Designing an antibody against the UvrC GIY-YIG domain

A protein surface that mixes hydrophobic and polar groups poses a chemical problem: a binder must cover the former while replacing the hydrogen bonds that the latter make with water. Here that surface belongs to the GIY-YIG domain of UvrABC system protein C from Coxiella burnetii, and the binder is an antibody Fv. All structures and outcomes below are computed, and none has been tested experimentally.

Target sequence: TGSGVYQIQDAQGKVIYVGKARNLQKRVSSYFRRQLDSKTQAMMAQVQSIQTTITRNENEALLLEASFIKQFRPRYNV

Starting antibody: VH: QVQLVQSGAEVKKPGASVKVSCKAFGYTFTNSNIHWVRQAPGQGLEWVGWIFPHLSITNYAQKFQGRVTMTRDTSISTAYMELSRLRSDDTAVYYCARALPFKFYLDIWGQGTMVTVSS VL: DIQMTQSPSSVSASVGDRVTIACRASESVYSYLNWYQQRPGKAPQLLIYAASTLQSGVPSRFSGSGSGTDFTLTINSLQPEDFATYYCQQSNNLPLTFGGGTKLEIK

Backbone model:
């Protein structure tokens, strides 16, 4: 897949993380590995769903990511 | 009601291929993974692989690599498993089963599809 | 691959008995251990995930314990509907692997 933004949501539908990727399929696939750092493991324990938005390029993904972080203030984004 | 409904039994000759379907009801198909697990007659359970339908991300057990293909059609909430170059020891009931994203326990199972490979 | 060993391969028990089934992993799976019940002619059904968490709708007479390599499924006050084969499954690493099963017969 191409570039875009993904939103990770908990069981209540709350957005708990927003990320961007040059390749959404590759980035999301990495979360299926068990060898994740402790912060990522804690986040994955709460996940219910993932939403994705494909963008035309990486610059659009960057801008959209920033907008979603400001809007949702996700717990696991720094 | 959440359920997975599989296609009917198949009888195949060695060397043929089979494609089993698994239709999801009662939940958002793209919010979960579909695993495929088989059980030879009188035997235990063997994991074949899984697909994440939203992005078509797949992972196959090594023994099936090169012979199995897992696909989906999100417009009809259906997953497929195709197994090629069939041999007699592929005779088994093939189950599809759901897991939530990043979970690897199988909370909803289809009814199973018997695939018989005989000459 | 992580090998899962169940014991016993079969057990006979009476209604009301307490039954214990063991599952051992060839390396640590931490708490990534699940249990399934398969009644004759039916698909498996999830009983327990994460070693000890009961799936919704599962009677409280079922419980799971253990961590690392050694795990136990316990059925307290056995009921006639508990006649089935039970499988453990590790979800620590791919490929997912199952124990060989334990057939529970009601005498």
């Amino acid at each position: 897949t191409g570039s875009g933004v993904y939103q990770i949501q908990d069981a209540q539908g709350k957005v708990i993380y927003v990320g961007k990727a040059r390749n959404l399929q590759k980035r999301v696939s990495s979360y299926f590995r068990r060898q994740l750092d402790s912060k990522t493991q804690a986040m994955m324990a709460q996940v219910q769903s993932i939403q994705t938005t494909i963008t035309r390029n990486e610059n659009e993904a960057l801008l959209l990511e920033a907008s979603f972080i400001k809007q949702f203030r996700p717990r696991y984004n720094v | 009601q959440v359920q997975l409904v599989q296609s009917g039994a198949e009888v195949k000759k060695p060397g043929a291929s089979v494609k089993v379907s698994c239709k999801a009801f009662g939940y958002t198909f793209t919010n979960s993974n579909i695993h495929w697990v088989r059980q030879a007659p009188g035997q235990g359970l063997e994991w074949v692989g899984w697909i994440f339908p939203h992005l078509s991300i797949t992972n196959y057990a090594q023994k099936f690599q090169g012979r199995v293909t897992m696909t989906r059609d999100t417009s009809i909430s259906t997953a497929y498993m195709e197994l090629s170059r069939l041999r007699s020891d592929d005779t088994a009931v093939y189950y599809c089963a759901r897991a939530l994203p990043f979970k690897f326990y199988l909370d909803i199972w289809g009814q199973g599809t018997m695939v018989t490979v005989s000459s | 691959d992580i090998q899962m060993t169940q014991s016993p391969s079969s057990v006979s028990a009476s209604v009301g008995d307490r039954v214990t089934i063991a599952c051992r992993a060839s390396e640590s799976v931490y708490s990534y251990l699940n249990w399934y019940q398969q009644r004759p002619g039916k698909a498996p059904q999830l009983l327990i995930y994460a070693a000890s968490t009961l799936q919704s709708g599962v009677p409280s007479r079922f419980s799971g314990s253990g961590s690392g390599t050694d795990f136990t499924l316990t059925i307290n006050s056995l009921q006639p509907e508990d006649f089935a084969t039970y499988y453990c499954q590790q979800s620590n690493n791919l490929p997912l692997t199952f124990g060989g099963g334990t057939k529970l017969e009601i005498k």

Antibody residues are marked HC (heavy chain) or LC (light chain). Numbering runs sequentially along each chain, rather than by an antibody scheme. Each candidate is made from, and compared with, the best design so far, called the reference. The first reference is the starting antibody, which has no reliable predicted position on the target.

1. Problem: What does LC S91Q do in CDR-L3, where the serine has no assignable contacts? Solution: The prediction stays just as poor. The longer polar side chain leaves the antibody's placement uncertain.

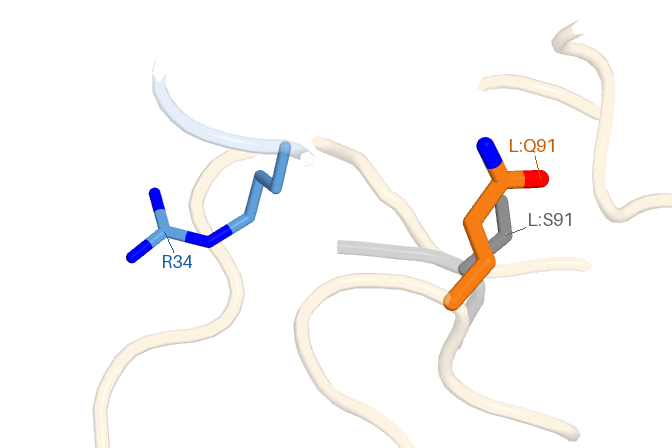
LC S91Q beside target R34, with the old side chain gray, the new one orange and the target blue. Throughout, dashed lines are the polar contacts of just the one model drawn; the discussion ignores those that don't recur across predictions.

2. Problem: HC L55 in CDR-H2 also lacks a defined partner. How does the smaller, more polar HC L55S fare? Solution: It makes no predicted difference, and no dependable complex emerges.

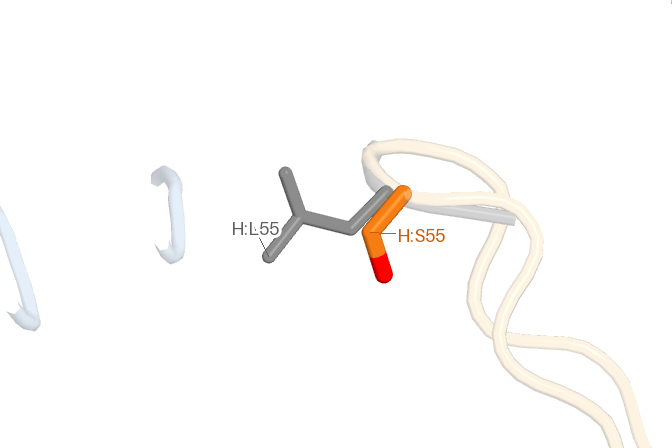
HC L55S, with the old binder overlaid on the new pose and no target residue close enough to draw.

3. Problem: LC Y30S removes a CDR-L1 aromatic ring whose contacts are unknown. Does that matter? Solution: The candidate is an equally poor predicted binder, still without a settled position.

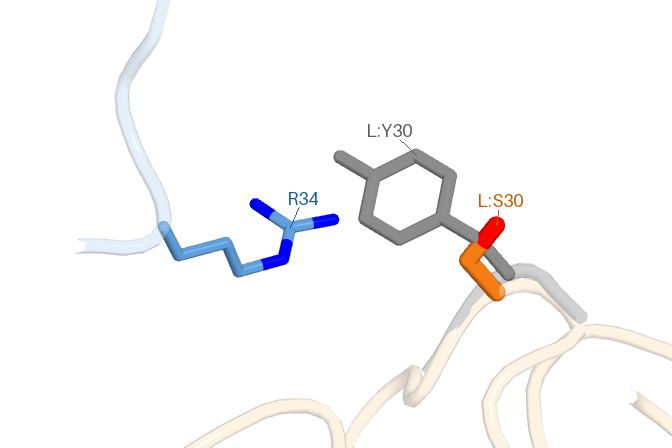
LC Y30S shown with target R34.

4. Problem: HC I57T/F102M alters hydrophobic residues in CDR-H2 and CDR-H3, neither with established contacts. What follows? Solution: The prediction is as poor as before, and the structure is too uncertain to interpret.

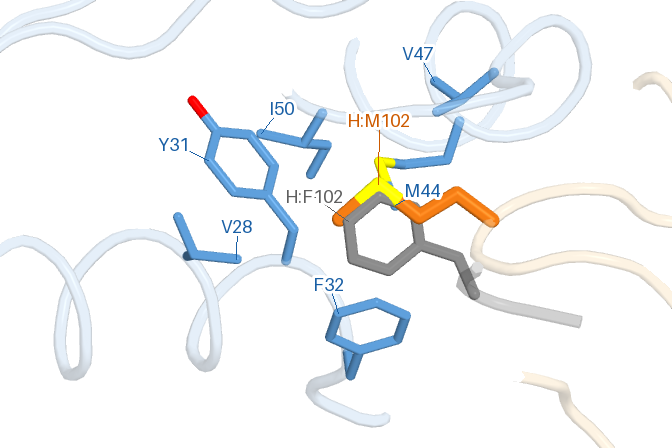
HC F102M among target V28, Y31, F32, M44, V47 and I50.

5. Problem: LC L94Y replaces a CDR-L3 leucine, again without known partners. What does tyrosine do here? Solution: The predicted effect is strongly positive, and this becomes the reference. LC Y94 hydrogen-bonds to the backbone of target F32. Leucine's side chain cannot make that bond, which plausibly helps settle the antibody in one orientation.

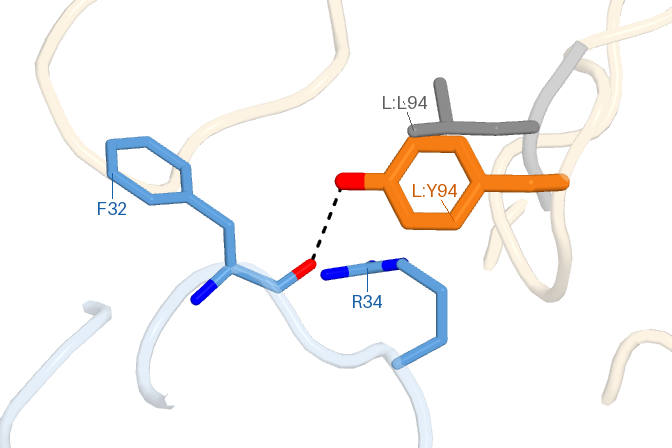
LC L94Y with target F32 and R34.

6. Problem: In this reference, LC Y30 makes no consistent target contact. What does LC Y30S do now? Solution: It gives a better predicted binder and is carried forward. Serine makes no lasting contact either, so contacts do not explain the gain. As the contrast with candidate 3 shows, a mutation's effect can depend on its background.

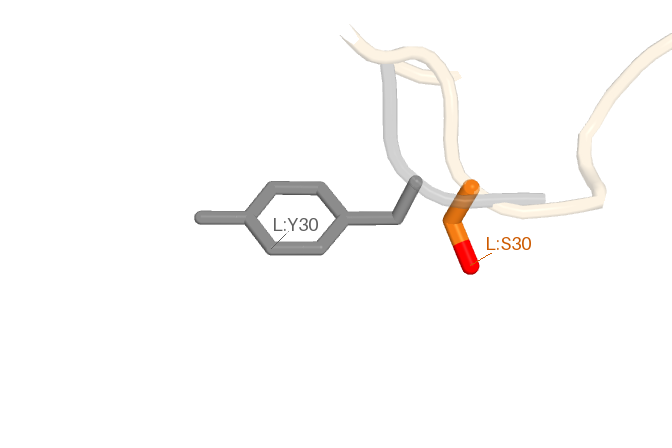
LC Y30S, with no target residue near enough to show.

7. Problem: HC K103 in CDR-H3 hydrogen-bonds to the backbone of target M44 and V47. How does HC K103Y compare? Solution: It is a far poorer predicted binder. Tyrosine bonds to the backbone of target A45 and V47 and rests against A45. Despite gains elsewhere, HC F52 and HC F102 lose target V28, and HC F104 loses target F32. Lysine's flexible, charged tip probably suits the carbonyls at this helix end better than a rigid ring does.

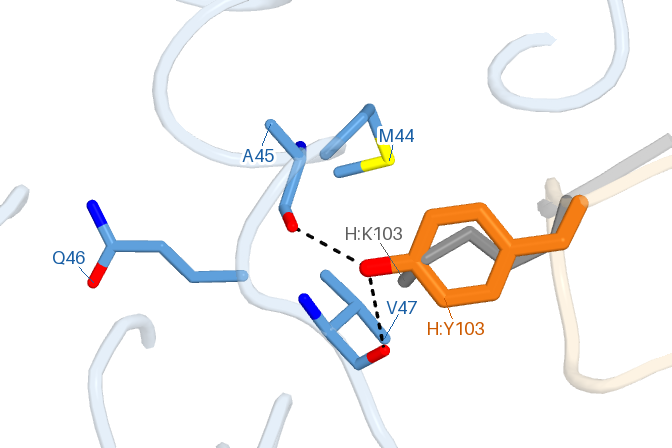
HC K103Y beside target M44, A45, Q46 and V47.

8. Problem: HC F104 in CDR-H3 lies against target F32 and R34. What comes of adding a hydroxyl with HC F104Y? Solution: The predicted effect is slightly negative. Tyrosine keeps target R34 but trades packing against F32 for a bond to its backbone, while HC F102 loses target V28. New contacts here and elsewhere may not quite repay the lost packing.

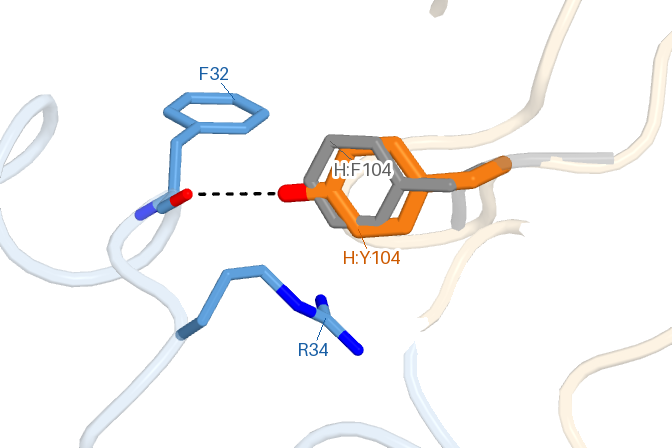
HC F104Y with target F32 and R34.

9. Problem: HC F102 nestles among target V28, Y31, F32, M44 and V47. What does HC F102Y change? Solution: Predicted binding is about the same, and the reference stays. The ring now meets target L36 and M44, perhaps because its hydroxyl disfavors the hydrophobic cluster. New contacts, including HC P101 against target F32, may compensate.

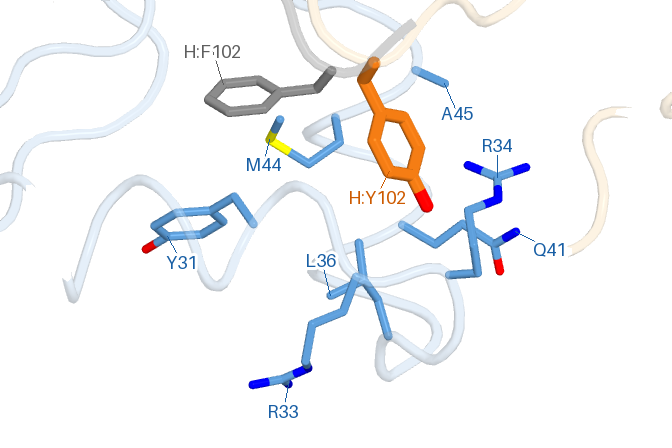
HC F102Y with target residues including Y31, L36, Q41 and M44.

10. Problem: HC L55 contacts target V28 and bonds through its backbone to target Q25, which HC S56 only grazes. What happens when HC L55S/S56L swaps them? Solution: The predicted effect is strongly negative, and the antibody can no longer be placed reliably. Losing leucine's hydrophobic contact is a plausible cause, though either mutation could contribute.

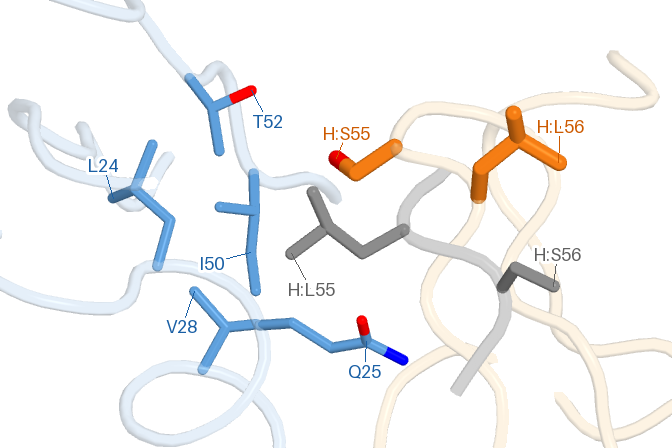
HC L55S/S56L near target L24, Q25, V28, I50 and T52.

11. Problem: In CDR-H2, HC F52 touches target V28, F32 and I50, while HC L55 meets target Q25 and V28. How does the more polar HC F52Y/L55Q fare? Solution: This is a much poorer predicted binder, with no trustworthy placement. Polar groups may be costly around target V28, but the pair does not reveal which mutation is responsible.

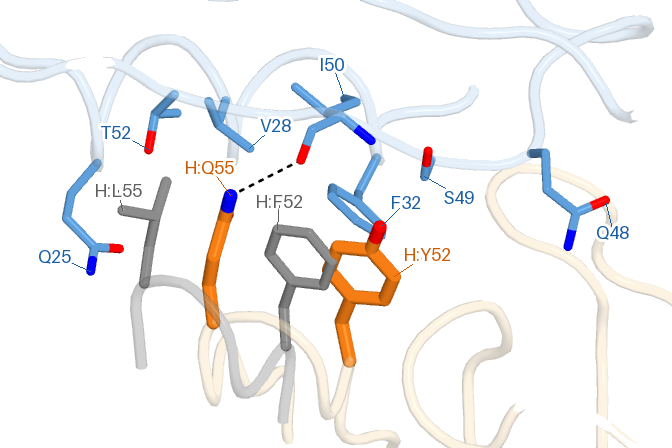
HC F52Y/L55Q with target residues including Q25, V28, F32 and I50.

12. Problem: LC Y32 in CDR-L1 brushes target R34 and Q41. Does LC Y32L make a difference? Solution: The predicted effect is roughly neutral, so it is not kept. Leucine finds no steady partner, and contacts elsewhere are both gained and lost. The ring seems to contribute little in this reference.

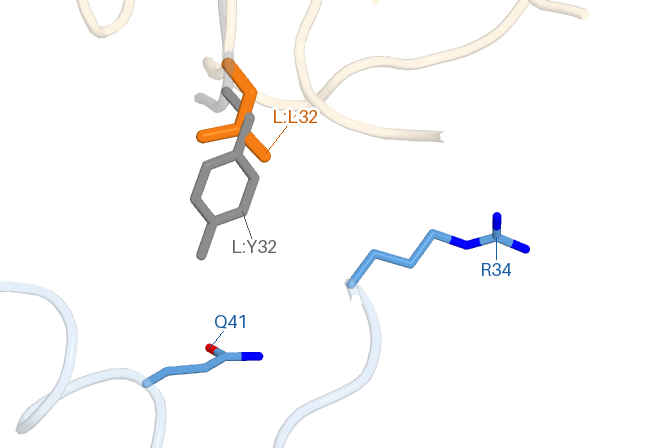
LC Y32L beside target R34 and Q41.

13. Problem: HC L100 in CDR-H3 leans on target Q48. What does the bulkier HC L100Y do? Solution: The candidate is a poorer predicted binder. Tyrosine still meets target Q48, but HC K103 loses its bonds to the backbone of target M44 and V47, and HC F102 loses target V28. The ring may shift the loop at a cost that new bonds elsewhere fail to cover.

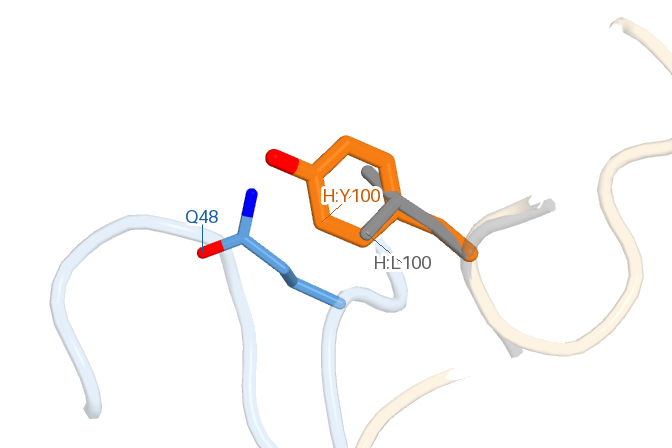
HC L100Y with target Q48.

14. Problem: In CDR-H3, HC P101 touches target Q48, and HC F104 touches target F32 and R34. What results from HC P101L/F104Y? Solution: A far better predicted binder results, and it becomes the reference. HC L101 spans target F32, V47, Q48, S49 and I50, HC Y104 stays against target R34, and HC F102 gains target I50. Since HC F104Y alone was slightly negative, leucine filling hydrophobic space is the likelier cause, although the mutations may cooperate.

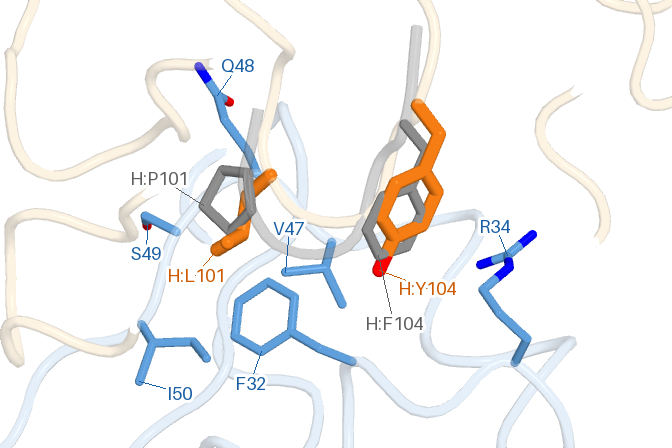
HC P101L/F104Y among target F32, R34, V47, Q48, S49 and I50.

15. Problem: HC N33 in CDR-H1 contacts target F32, and LC N92 in CDR-L3 skims target R34. How does HC N33L/LC N92R compare? Solution: The prediction hardly moves, and the reference stands. Leucine keeps the same partner, while LC R92 bonds through its backbone to target R34. The effects may be small or may cancel.

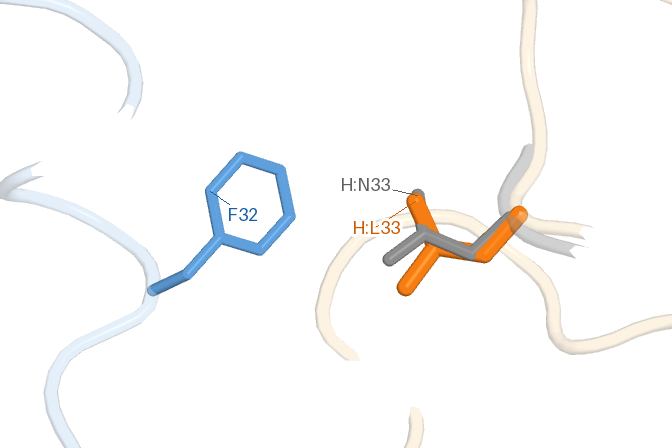
HC N33L beside target F32.

16. Problem: HC N33 still meets target F32, and HC Y104 rests on target R34. What does HC N33L/Y104F do? Solution: The predicted effect is negative. Both positions keep their partners, but LC Y94 loses its bond to the backbone of target F32. Because HC N33L was tolerated in the previous pair, the HC Y104 hydroxyl may matter in this background, though its removal is not tested alone.

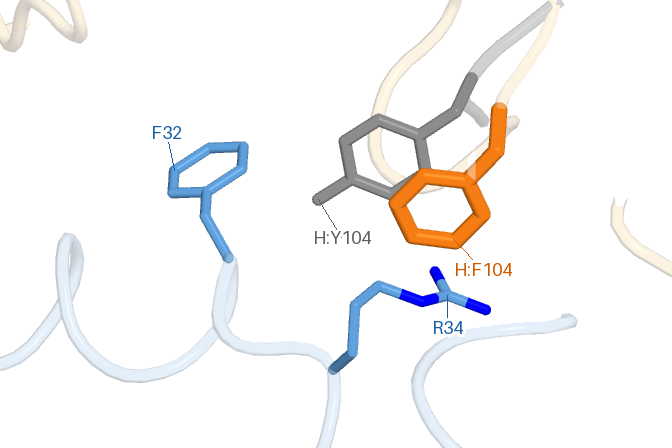
HC Y104F with target F32 and R34.

17. Problem: HC F52 now contacts just target F32, and LC N92 only grazes target R34. What follows from HC F52Y/LC N92R? Solution: The candidate is a slightly better predicted binder, and both mutations are kept. HC Y52 stays on target F32, LC R92 forms backbone-mediated hydrogen bonds with target R34, and HC H54 gains a bond to the backbone of target I50. These bonds may explain the gain, but neither mutation can be credited alone.

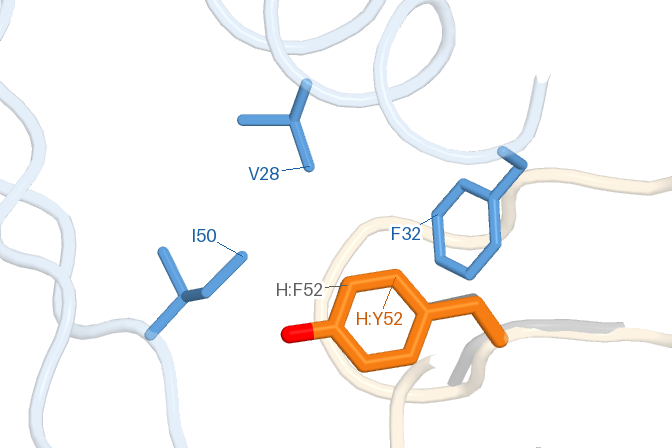
HC F52Y near target V28, F32 and I50.

18. Problem: HC F102 sits among target Y31, F32, M44, V47 and I50. How does the smaller HC F102V fare? Solution: It makes a poorer predicted binder. Valine retains target F32, M44 and V47 but loses Y31 and I50, and HC L101 loses target Q48. Valine is probably too short to fill this space.

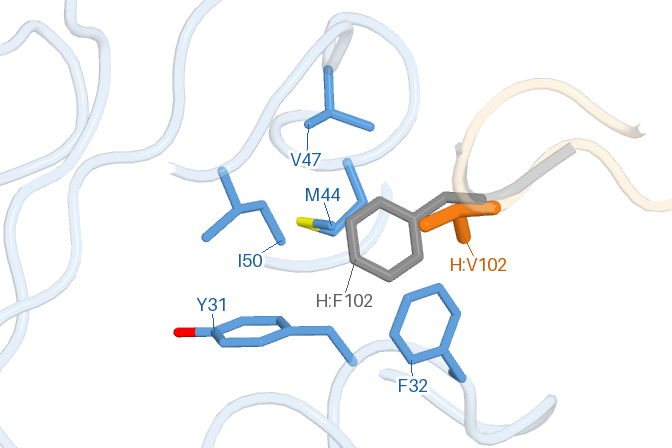
HC F102V among target Y31, F32, M44, V47 and I50.

The best design overall is candidate 17, which carries HC F52Y/P101L/F104Y and LC Y30S/N92R/L94Y. It is a far better predicted binder than the starting antibody, with a confidently modelled interface.

Final antibody: VH: QVQLVQSGAEVKKPGASVKVSCKAFGYTFTNSNIHWVRQAPGQGLEWVGWIYPHLSITNYAQKFQGRVTMTRDTSISTAYMELSRLRSDDTAVYYCARALLFKYYLDIWGQGTMVTVSS VL: DIQMTQSPSSVSASVGDRVTIACRASESVSSYLNWYQQRPGKAPQLLIYAASTLQSGVPSRFSGSGSGTDFTLTINSLQPEDFATYYCQQSRNYPLTFGGGTKLEIK

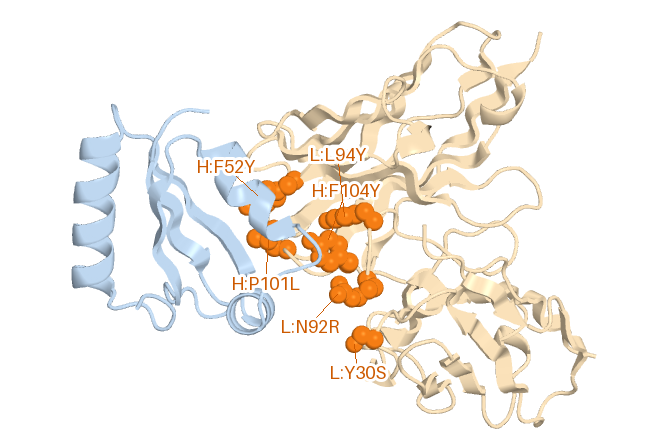
The final complex, with the target pale blue, the binder pale orange and side chains that differ from the start as orange spheres.

Against this target, the predictions favor hydrophobic cover for the patch around F32, M44, V47 and I50. Leucine at HC 101 and phenylalanine at HC 102 supply it, while the rings of HC W50 and HC Y52 also meet target F32. Nearby, the aliphatic HC L55 and HC I57 cover target V28.

Around that core, the predictions favor side chains that hydrogen-bond to the target's backbone: LC Y94 to target F32, HC K103 to target A45, and HC H54 to target I50. Target R34 is held by the rings of HC Y104 and LC Y94 and by the backbone of LC S91 and LC R92. Tyrosine at HC 104 appears useful only once HC L101 is present, and serine is preferred to tyrosine at LC 30 without an evident contact.

The predictions argue against tyrosine at HC 100 or HC 103, against shrinking HC F102 to valine, and against CDR-H2 combinations that make HC 55 polar. They also caution that a new hydrogen bond needs weighing against the contacts its neighbors lose.